# Side-chain swaps in a minibinder against ribosomal silencing factor RsfS

Target, RsfS from Candidatus Schekmanbacteria: MQAVQFALDKKAEEPVVFDVRKFTSIADYFFICHGNSDRQVKAITENIIEQFKNTGIKHLSAEGFGQCTWVILDYSDVIVHVFRKEERDYYNLEGLWGDATRVKIATAKKQG

Starting binder, 72 residues: GFFLEENMSPEEQALARIHRFMVRKAIRRLRRDPSPENFEKARRYLAEQGKLSPRKLRVFRAALAEVLAEFQ

Backbone model:
């Protein structure tokens, strides 16, 4: 899950990955994170897009990038959600998928 | 537009947006590659929505109608 690493490089907060394969056939994983401002959301989103592009992977679609309060990127098997903090709390998307299995995110970055 | 988004709960608003995104994804995949595999994926996705509560199903139906109008 390289998207998690790309988001963390731009200080995305509270990353969560849901394995949604048992609940929908449209994707395998939802990745959710937030930035504290629309500018941070933009920075996180741009880094994800640029770093995937550098590995030869392009998103199939993107929505919400003009406002950067809730950006959704389609990376085929992975759907990326980059929220502004206020919108993450307001919509509570994690509550909608709370029955899905959370995938453990490797936290080896603490080793620096 | 059948549900006014300002009358929906935050949960329903989020669900509507996700439904629109996912319906667009399914349609674009079929248009790009109308293989039996992708038809099965679309069929399965639609069948999954039949399990929604009546209120959530109405949210999905509105999202579906809105997206289908976009693709005319």
């Amino acid at each position: 899950m390289q998207a998690v690493q790309f988001a963390l490089d731009k200080k995305a907060e509270e990353p969560v990955v849901f394995d949604v394969r048992k609940f929908t056939s449209i994707a395998d994983y939802f990745f959710i994170c937030h930035g504290n401002s629309d500018r941070q959301v933009k920075a996180i989103t741009e880094n994800i897009i640029e770093q995937f592009k550098n590995t030869g992977i392009k998103h199939l679609s993107a929505e919400g990038f003009g406002q950067c309060t809730w950006v959704i990127l389609d990376y085929s098997d992975v759907i990326v959600h980059v929220f502004r903090k206020e919108e993450r709390d307001y919509y509570n998307l994690e509550g909608l998928w709370g029955d899905a299995t959370r995938v453990k995110i490797a936290t080896a970055k603490k080793q620096g | 537009g059948f549900f006014l988004e300002e009358n929906m709960s935050p949960e329903e608003q989020a669900l509507a947006r996700i439904h629109r995104f996912m319906v667009r994804k399914a349609i674009r995949r079929l248009r790009r590659d109308p293989s039996p595999e992708n038809f099965e994926k679309a069929r399965r996705y639609l069948a999954e929505q039949g399990k929604l509560s009546p209120r959530k199903l109405r949210v999905f139906r509105a999202a579906l109608a809105e997206v289908l109008a976009e693709f005319q």

The binder's second helix lies across a target sheet carrying Trp70, Ile72 and Ile79, with the acidic Glu63 and Asp74 alongside. The start of that helix meets the target's helical Tyr90, Tyr91 and Leu96, while the binder's third helix rests against the target loop around Ser25 and Ile26.

All structures and outcomes here come from prediction, with no assay behind them. Each variant is built on the best design so far, the working design, and compared with it. Swapped residues are always the binder's, and the partners they touch are the target's.

## The sheet and its flanks

Variant 1 combines p.Glu11Tyr, p.Ala14Met, p.Arg17Ala and p.Tyr45Trp. Glu11 touches target Leu96, Ala14 sits on Trp70 and Tyr91, Arg17 covers Ile72 and hydrogen-bonds to the Trp70 backbone, and Tyr45 holds Ser25 and Ile26. It comes out behind in the prediction. Met14 adds target Leu93, but the hydrogen bonds from positions 17 and 45 disappear, perhaps outweighing the extra packing.

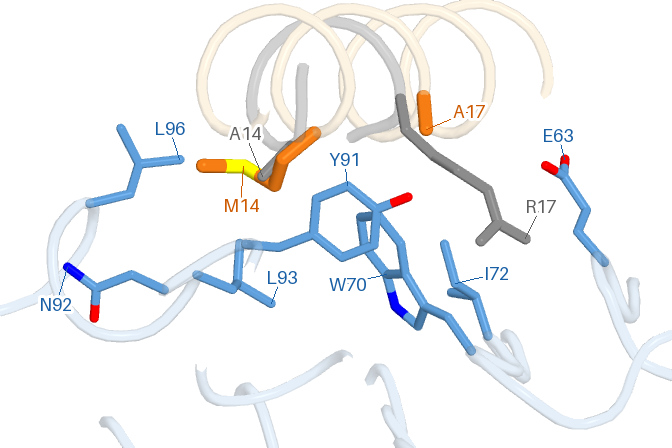
Swaps p.Ala14Met and p.Arg17Ala near target Trp70, Ile72 and Tyr91, with old side chains gray, new ones orange and target residues blue. Dashes in these pictures mark polar contacts in a single prediction; the discussion ignores those that don't recur across predictions.

In variant 2, p.Phe21Trp replaces a ring lying on target Glu63, Ile72, Asp74 and Ile79, and p.Arg24Ile replaces a salt-bridge partner of Glu63. The prediction puts it far behind. Trp21 keeps only Ile72 and Ile24 has no steady partner, although binder Arg20 picks up Glu63. The larger ring may fit this patch poorly.

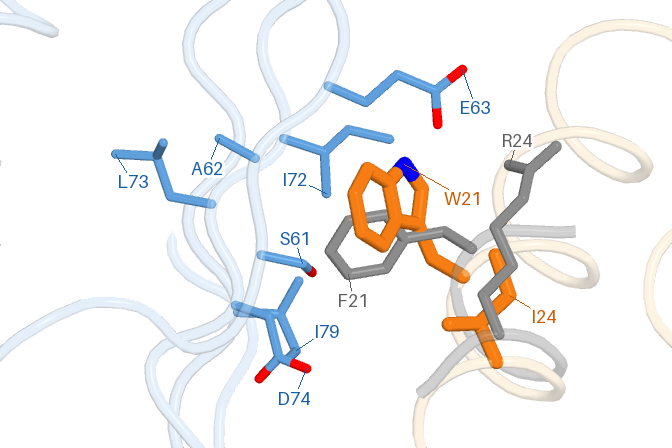
Swaps p.Phe21Trp and p.Arg24Ile beside target Glu63, Ile72 and Ile79.

Variant 3 pairs p.Phe21Asn, at that same ring, with p.Lys25Asp. Lys25 lies along target Ile26 and Ile79, forms a salt bridge with Asp74 and hydrogen-bonds to the Ser76 backbone. This one falls far behind, with no reliable placement on the target. Removing hydrophobic cover while bringing an acid toward Asp74 is a plausible cause.

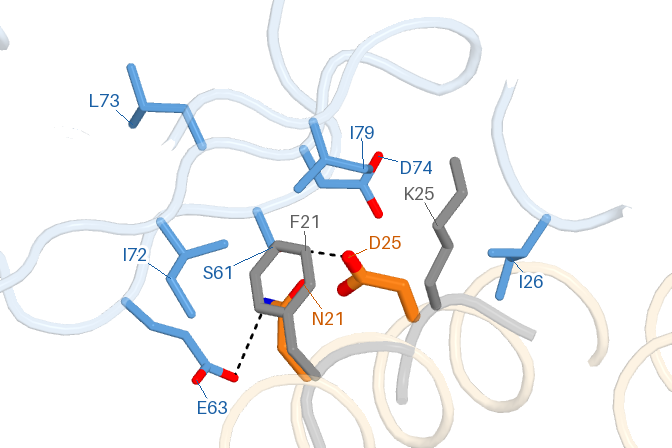
Swaps p.Phe21Asn and p.Lys25Asp with target Ile72, Asp74 and Ile79.

Variant 4 tries p.Arg17Asn, at the contact with target Trp70 and Ile72, and p.Lys41Arg, where the binder backbone bonds to Ser25. It comes out about level and is not kept. Asn17 touches only Trp70, Arg41 grazes Ser25, and binder Leu15 gains Leu96. The hydrogen bond from Arg17 appears dispensable, at least in this combination.

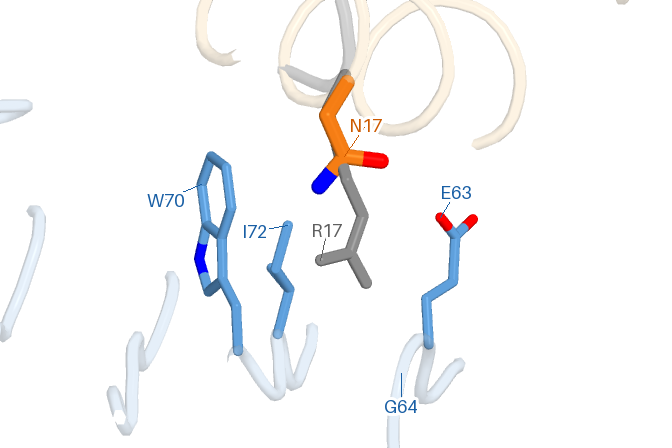
Swap p.Arg17Asn beside target Trp70 and Ile72.

Variant 5 makes p.Lys25Gln, at the bridge to target Asp74, and p.Tyr45Arg, at the ring on Ile26. It lands far behind. Gln25 merely touches Asp74, and Arg45 keeps the backbone bond to Ser25 but leaves Ile26. Losing both the charge pair and packing on Ile26 probably matters.

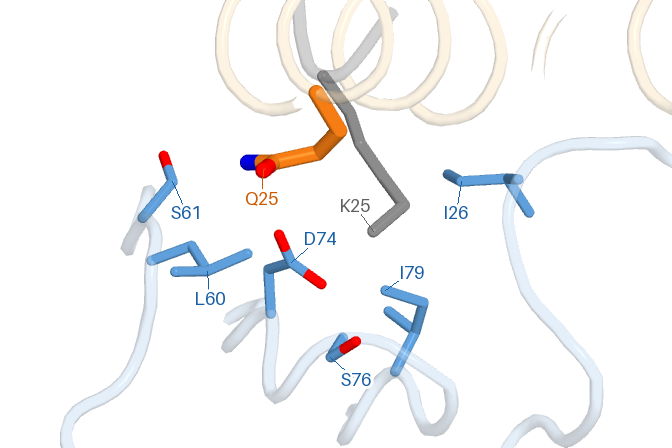
Swap p.Lys25Gln near target Ile26, Asp74 and Ser76.

## Around Leu96, then the sheet

Variant 6 carries p.Ala14Gly, removing a methyl from target Trp70 and Tyr91, and p.Lys56Arg, at a fourth-helix position with no steady partner. It comes out ahead in the prediction and becomes the working design. Gly14 only brushes the target, while Arg56 packs against Leu96, bonds to the Gly95 and Leu96 backbones and forms a salt bridge with Asp99. Binder Leu15 also meets Leu96. The arginine's reach could explain the gain, but neither swap is tested alone.

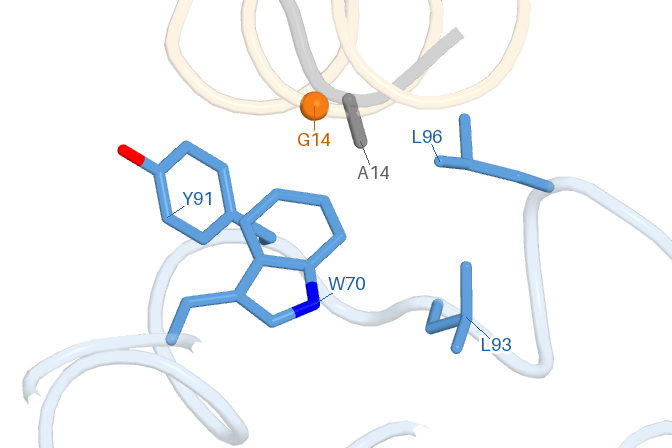
Swap p.Ala14Gly facing target Trp70, Tyr91 and Leu96.

Variant 7 applies p.Lys25Trp to the partner of target Asp74 and p.Arg28Leu to a residue skimming Ser61. It finishes far behind, and no dependable complex emerges. Tryptophan is bulky and cannot form a salt bridge, so this fits a preference for a slender cation at 25.

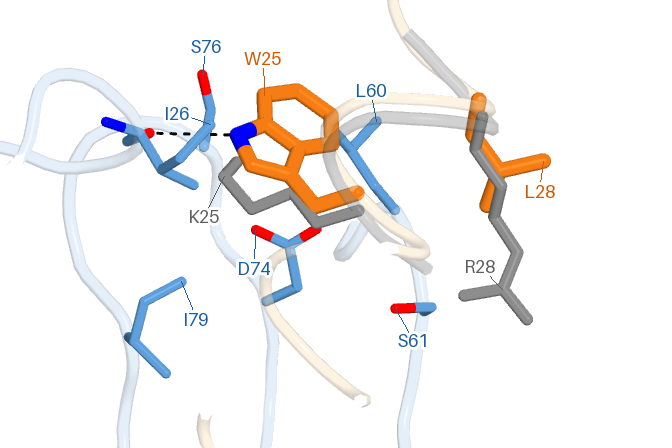
Swaps p.Lys25Trp and p.Arg28Leu near target Ser61, Asp74 and Ile79.

Variant 8 has p.Phe21Leu, at the ring spanning the sheet, and p.Ala26Thr, at a slight contact with target Ile26. The pair comes out behind. Leu21 reaches only Ile72, Thr26 still just grazes Ile26, and binder Met22 and Lys25 both lose Ile79. Leucine seems too small for the patch.

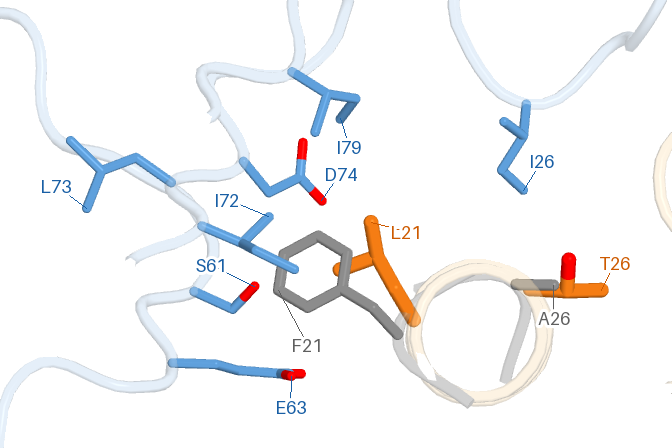
Swaps p.Phe21Leu and p.Ala26Thr by target Ile26, Ile72 and Ile79.

Variant 9 repeats p.Phe21Leu, now with p.Tyr45Phe at the ring on target Ile26. It too ends up behind. Phe45 retains Ile26, whereas Leu21 again touches only Ile72. Similar outcomes with different companions point toward the leucine as the cost.

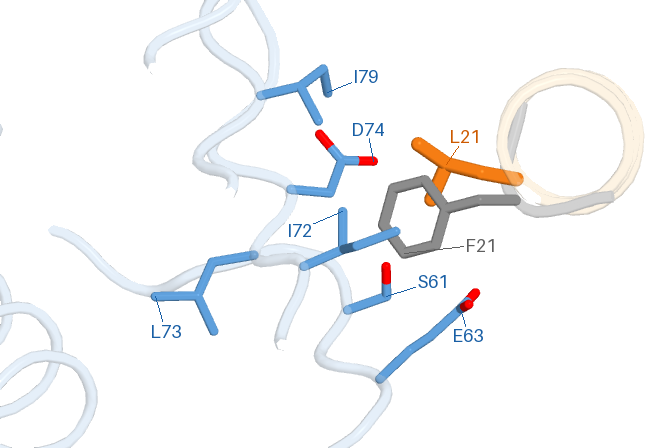
Swap p.Phe21Leu over target Glu63, Ile72, Asp74 and Ile79.

In variant 10, p.Ile18Glu replaces a side chain nestled among target Trp70, His81, Leu93 and Trp97, and p.Arg44Gln changes one brushing Ser25. The prediction places it behind. Gln44 settles on Ser25, and Glu18 hydrogen-bonds to Trp97 but loses Trp70 and His81. That bond probably cannot repay putting a charge in a greasy pocket.

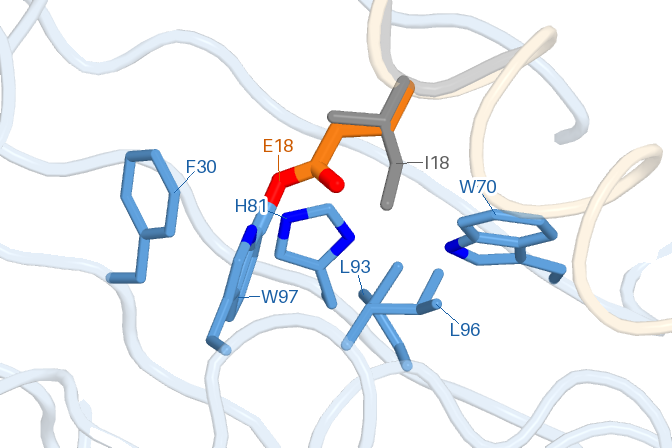
Swap p.Ile18Glu among target Trp70, His81, Leu93 and Trp97.

## The Ser25 loop and the Trp70 strand

Variant 11 brings together p.Glu11Arg, p.Gly14Ala, p.Arg29Leu and p.Lys41Arg. Glu11 rests on target Leu96, Gly14 skims Trp70 and Tyr91, and Arg29 and Lys41 lightly touch the Ser25 loop. It comes out behind. Yet Arg41 gains salt bridges to target Asp28 and Asp77, Arg11 adds Gly95 and Ala14 packs again. Binder Glu48 loses a bond to Thr24, but the contacts offer no clear explanation.

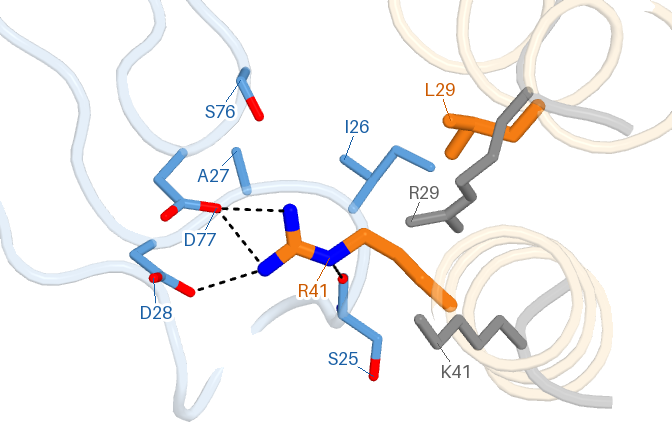
Swaps p.Lys41Arg and p.Arg29Leu near target Ser25, Ile26, Asp28 and Asp77.

Variant 12 consists of p.Arg17Glu and p.Arg56Lys. At this stage Arg17 bridges to target Glu63 as well as holding Trp70 and Ile72, and Arg56 engages Gly95, Leu96 and Asp99. The result is far behind. Glu17 keeps only Trp70, and Lys56 finds no steady partner. Since neutral Asn17 is tolerated in variant 4, repulsion from Glu63 may be compounding the loss of Arg56.

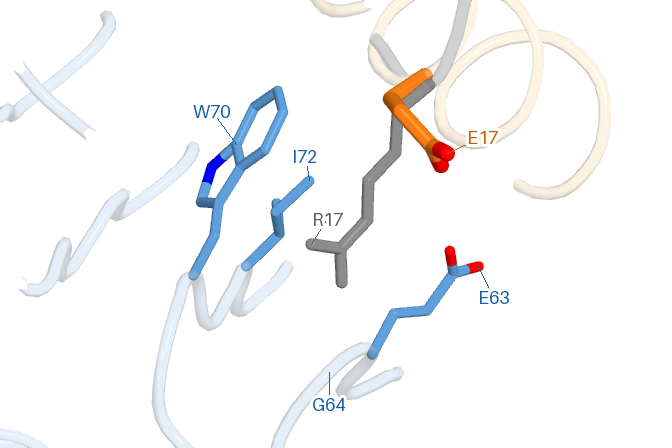
Swap p.Arg17Glu near target Glu63, Trp70 and Ile72.

Variant 13 introduces p.Glu6Ala, p.Leu15Phe, p.Arg44Glu and p.Glu48Gln. Glu6 has no steady partner, Leu15 lies on target Leu96, Arg44 brushes Ser25, and Glu48 bonds to Thr24 and Ser25. It comes out ahead, and all four swaps join the working design. Ala6 stays off the target, Phe15 keeps Leu96, Glu44 packs against Ser25, and Gln48 reaches Phe23 while retaining the Ser25 backbone bond. A closer fit to the loop may be responsible, despite binder Arg17 losing its salt bridge.

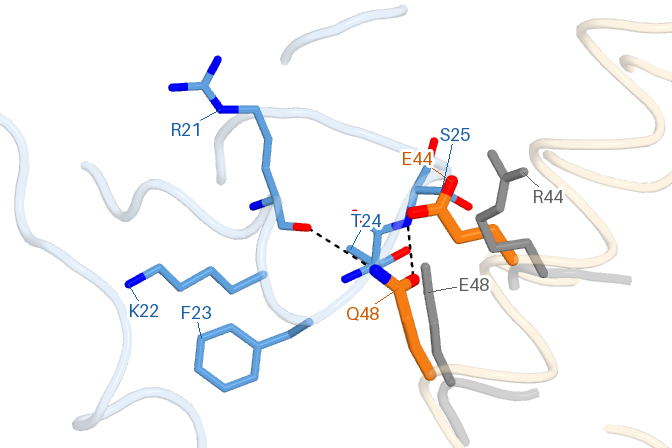
Swaps p.Glu48Gln and p.Arg44Glu along target Phe23, Thr24 and Ser25.

Variant 14 uses p.Arg17Tyr and p.Arg29Leu, replacing arginines that bond to the backbones of target Trp70 and Ile26, respectively. It drops far behind. Tyr17 preserves the old contacts and adds Glu63, while Leu29 trades its hydrogen bond for packing. Binder Met22 and Tyr45 lose Thr24, and Gln48 loses Phe23, so the trouble may lie at the loop.

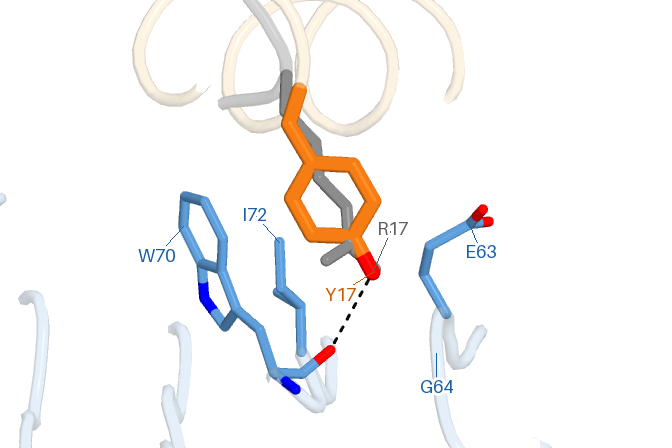
Swap p.Arg17Tyr against target Glu63, Trp70 and Ile72.

Variant 15 contains p.Gly14Val, p.Arg17Lys, p.Arg24Asn and p.Arg28Asp. The old residues respectively skim target Trp70 and Tyr91, bond to Trp70, bridge to Glu63 and graze Ser61. The prediction leaves it far behind, without a trustworthy binding position. Less positive charge beside an acidic surface could contribute, as could a branched valine in the helix.

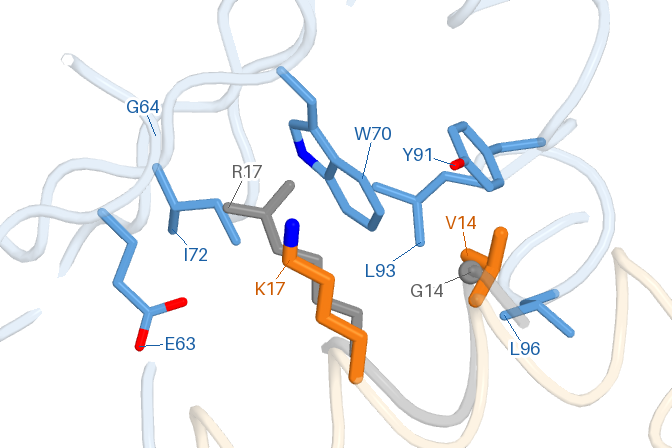
Swaps p.Arg17Lys and p.Gly14Val near target Trp70, Ile72 and Tyr91.

## The Asn92 to Leu96 edge

Variant 16 couples p.Glu11Gln, at the contact with target Leu96, to p.Phe39Arg, which has no steady partner. It comes out ahead, and both swaps are carried forward. Gln11 keeps Leu96 and gains a hydrogen bond to the Asn92 backbone, plausibly because an amide can donate where a carboxylate cannot. Binder Met22 regains Ile79. Arg39 stays off the target, though it could help indirectly.

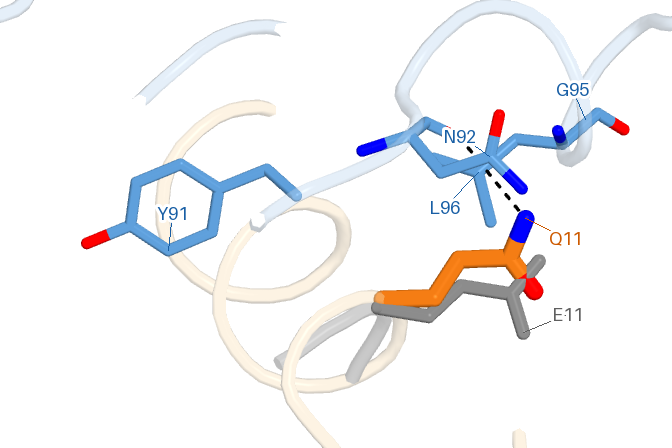
Swap p.Glu11Gln beside target Asn92 and Leu96.

Variant 17 makes p.Gln11Val, p.Tyr45Asn, p.Gln49Asp and p.Arg56Tyr. Gln11 bonds to target Asn92, Tyr45 lies on Thr24 and Ile26, Gln49 bonds to the Phe23 backbone, and Arg56 now only brushes Leu96. It finishes far behind. Val11 and Tyr56 pack against Leu96, but the Asn92 and Phe23 bonds vanish, and Asn45 retains only a bond to Ser25. Both ends of the interface probably suffer.

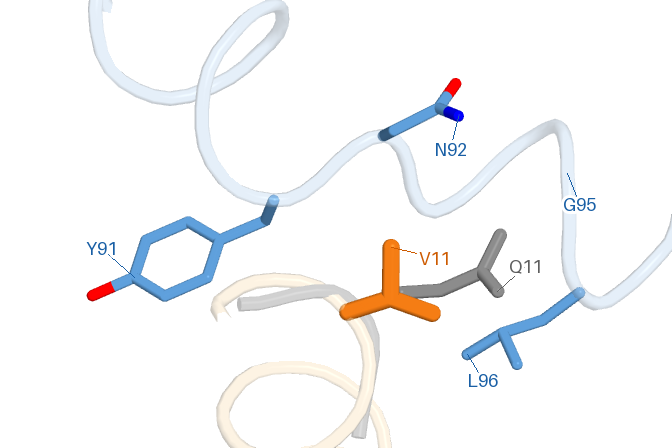
Swap p.Gln11Val facing target Asn92 and Leu96.

Variant 18 tries p.Phe15Trp, on target Leu96, and p.Arg32Lys, at a faint contact with Leu60. This comes out behind. Trp15 still covers Leu96, but binder Gln11 loses it, and Lys32 has no steady partner. The bigger ring may crowd its neighbor.

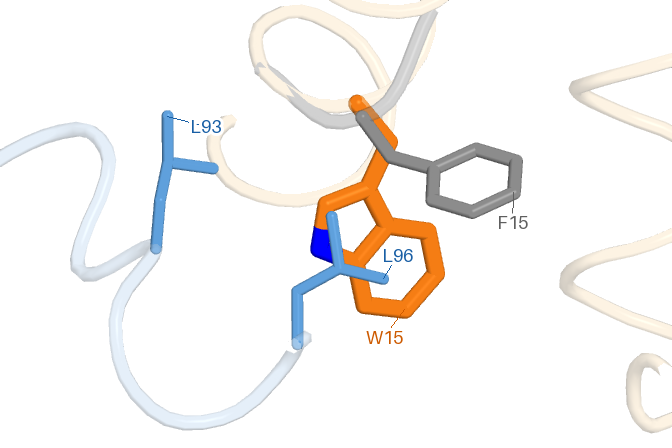
Swap p.Phe15Trp near target Leu93 and Leu96.

## The whole interface

The overall best is variant 16: GFFLEANMSPQEQGFARIHRFMVRKAIRRLRRDPSPENREKAREYLAQQGKLSPRRLRVFRAALAEVLAEFQ

It carries p.Glu6Ala, p.Glu11Gln, p.Ala14Gly, p.Leu15Phe, p.Phe39Arg, p.Arg44Glu, p.Glu48Gln and p.Lys56Arg. It comes out far ahead of the starting binder, with a confidently predicted interface.

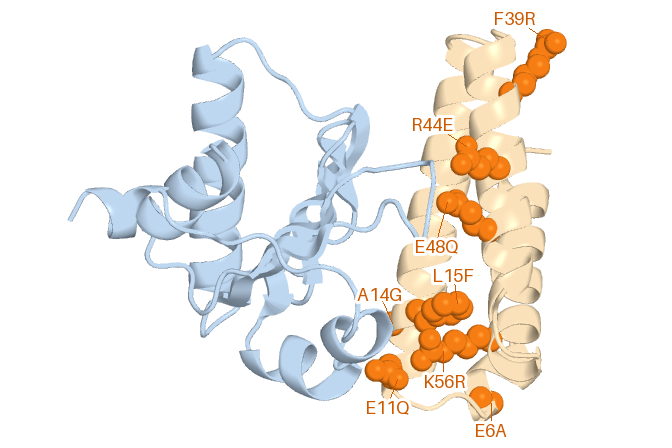
The final complex, with the target pale blue, the binder pale orange and side chains that differ from the start as orange spheres.

Every variant changes several residues, so advice on single positions is inference. The predictions favor a hydrophobic center on the binder: Ile18 in the pocket by target Trp70 and Leu93, Phe21 across Ile72 and Ile79, and Met22 on Ile26 and Phe30. Beside it they favor cations, with binder Lys25 paired to target Asp74 and Arg24 to Glu63. Binder Arg17 stays on Trp70, although asparagine is tolerated in one combination.

At the edges, the favored binder uses glutamines at 11, 48 and 49 to bond to target backbone, Tyr45 to cover the Ser25 loop, and Phe15 against Leu96. Gly14 and Arg56 arrive together, and the arginine's contacts later fade, so their roles remain uncertain.

The predictions argue against acids at binder positions 17, 18 and 25, tryptophan at 15, 21 or 25, a smaller side chain at 21, and losing the ring at 45.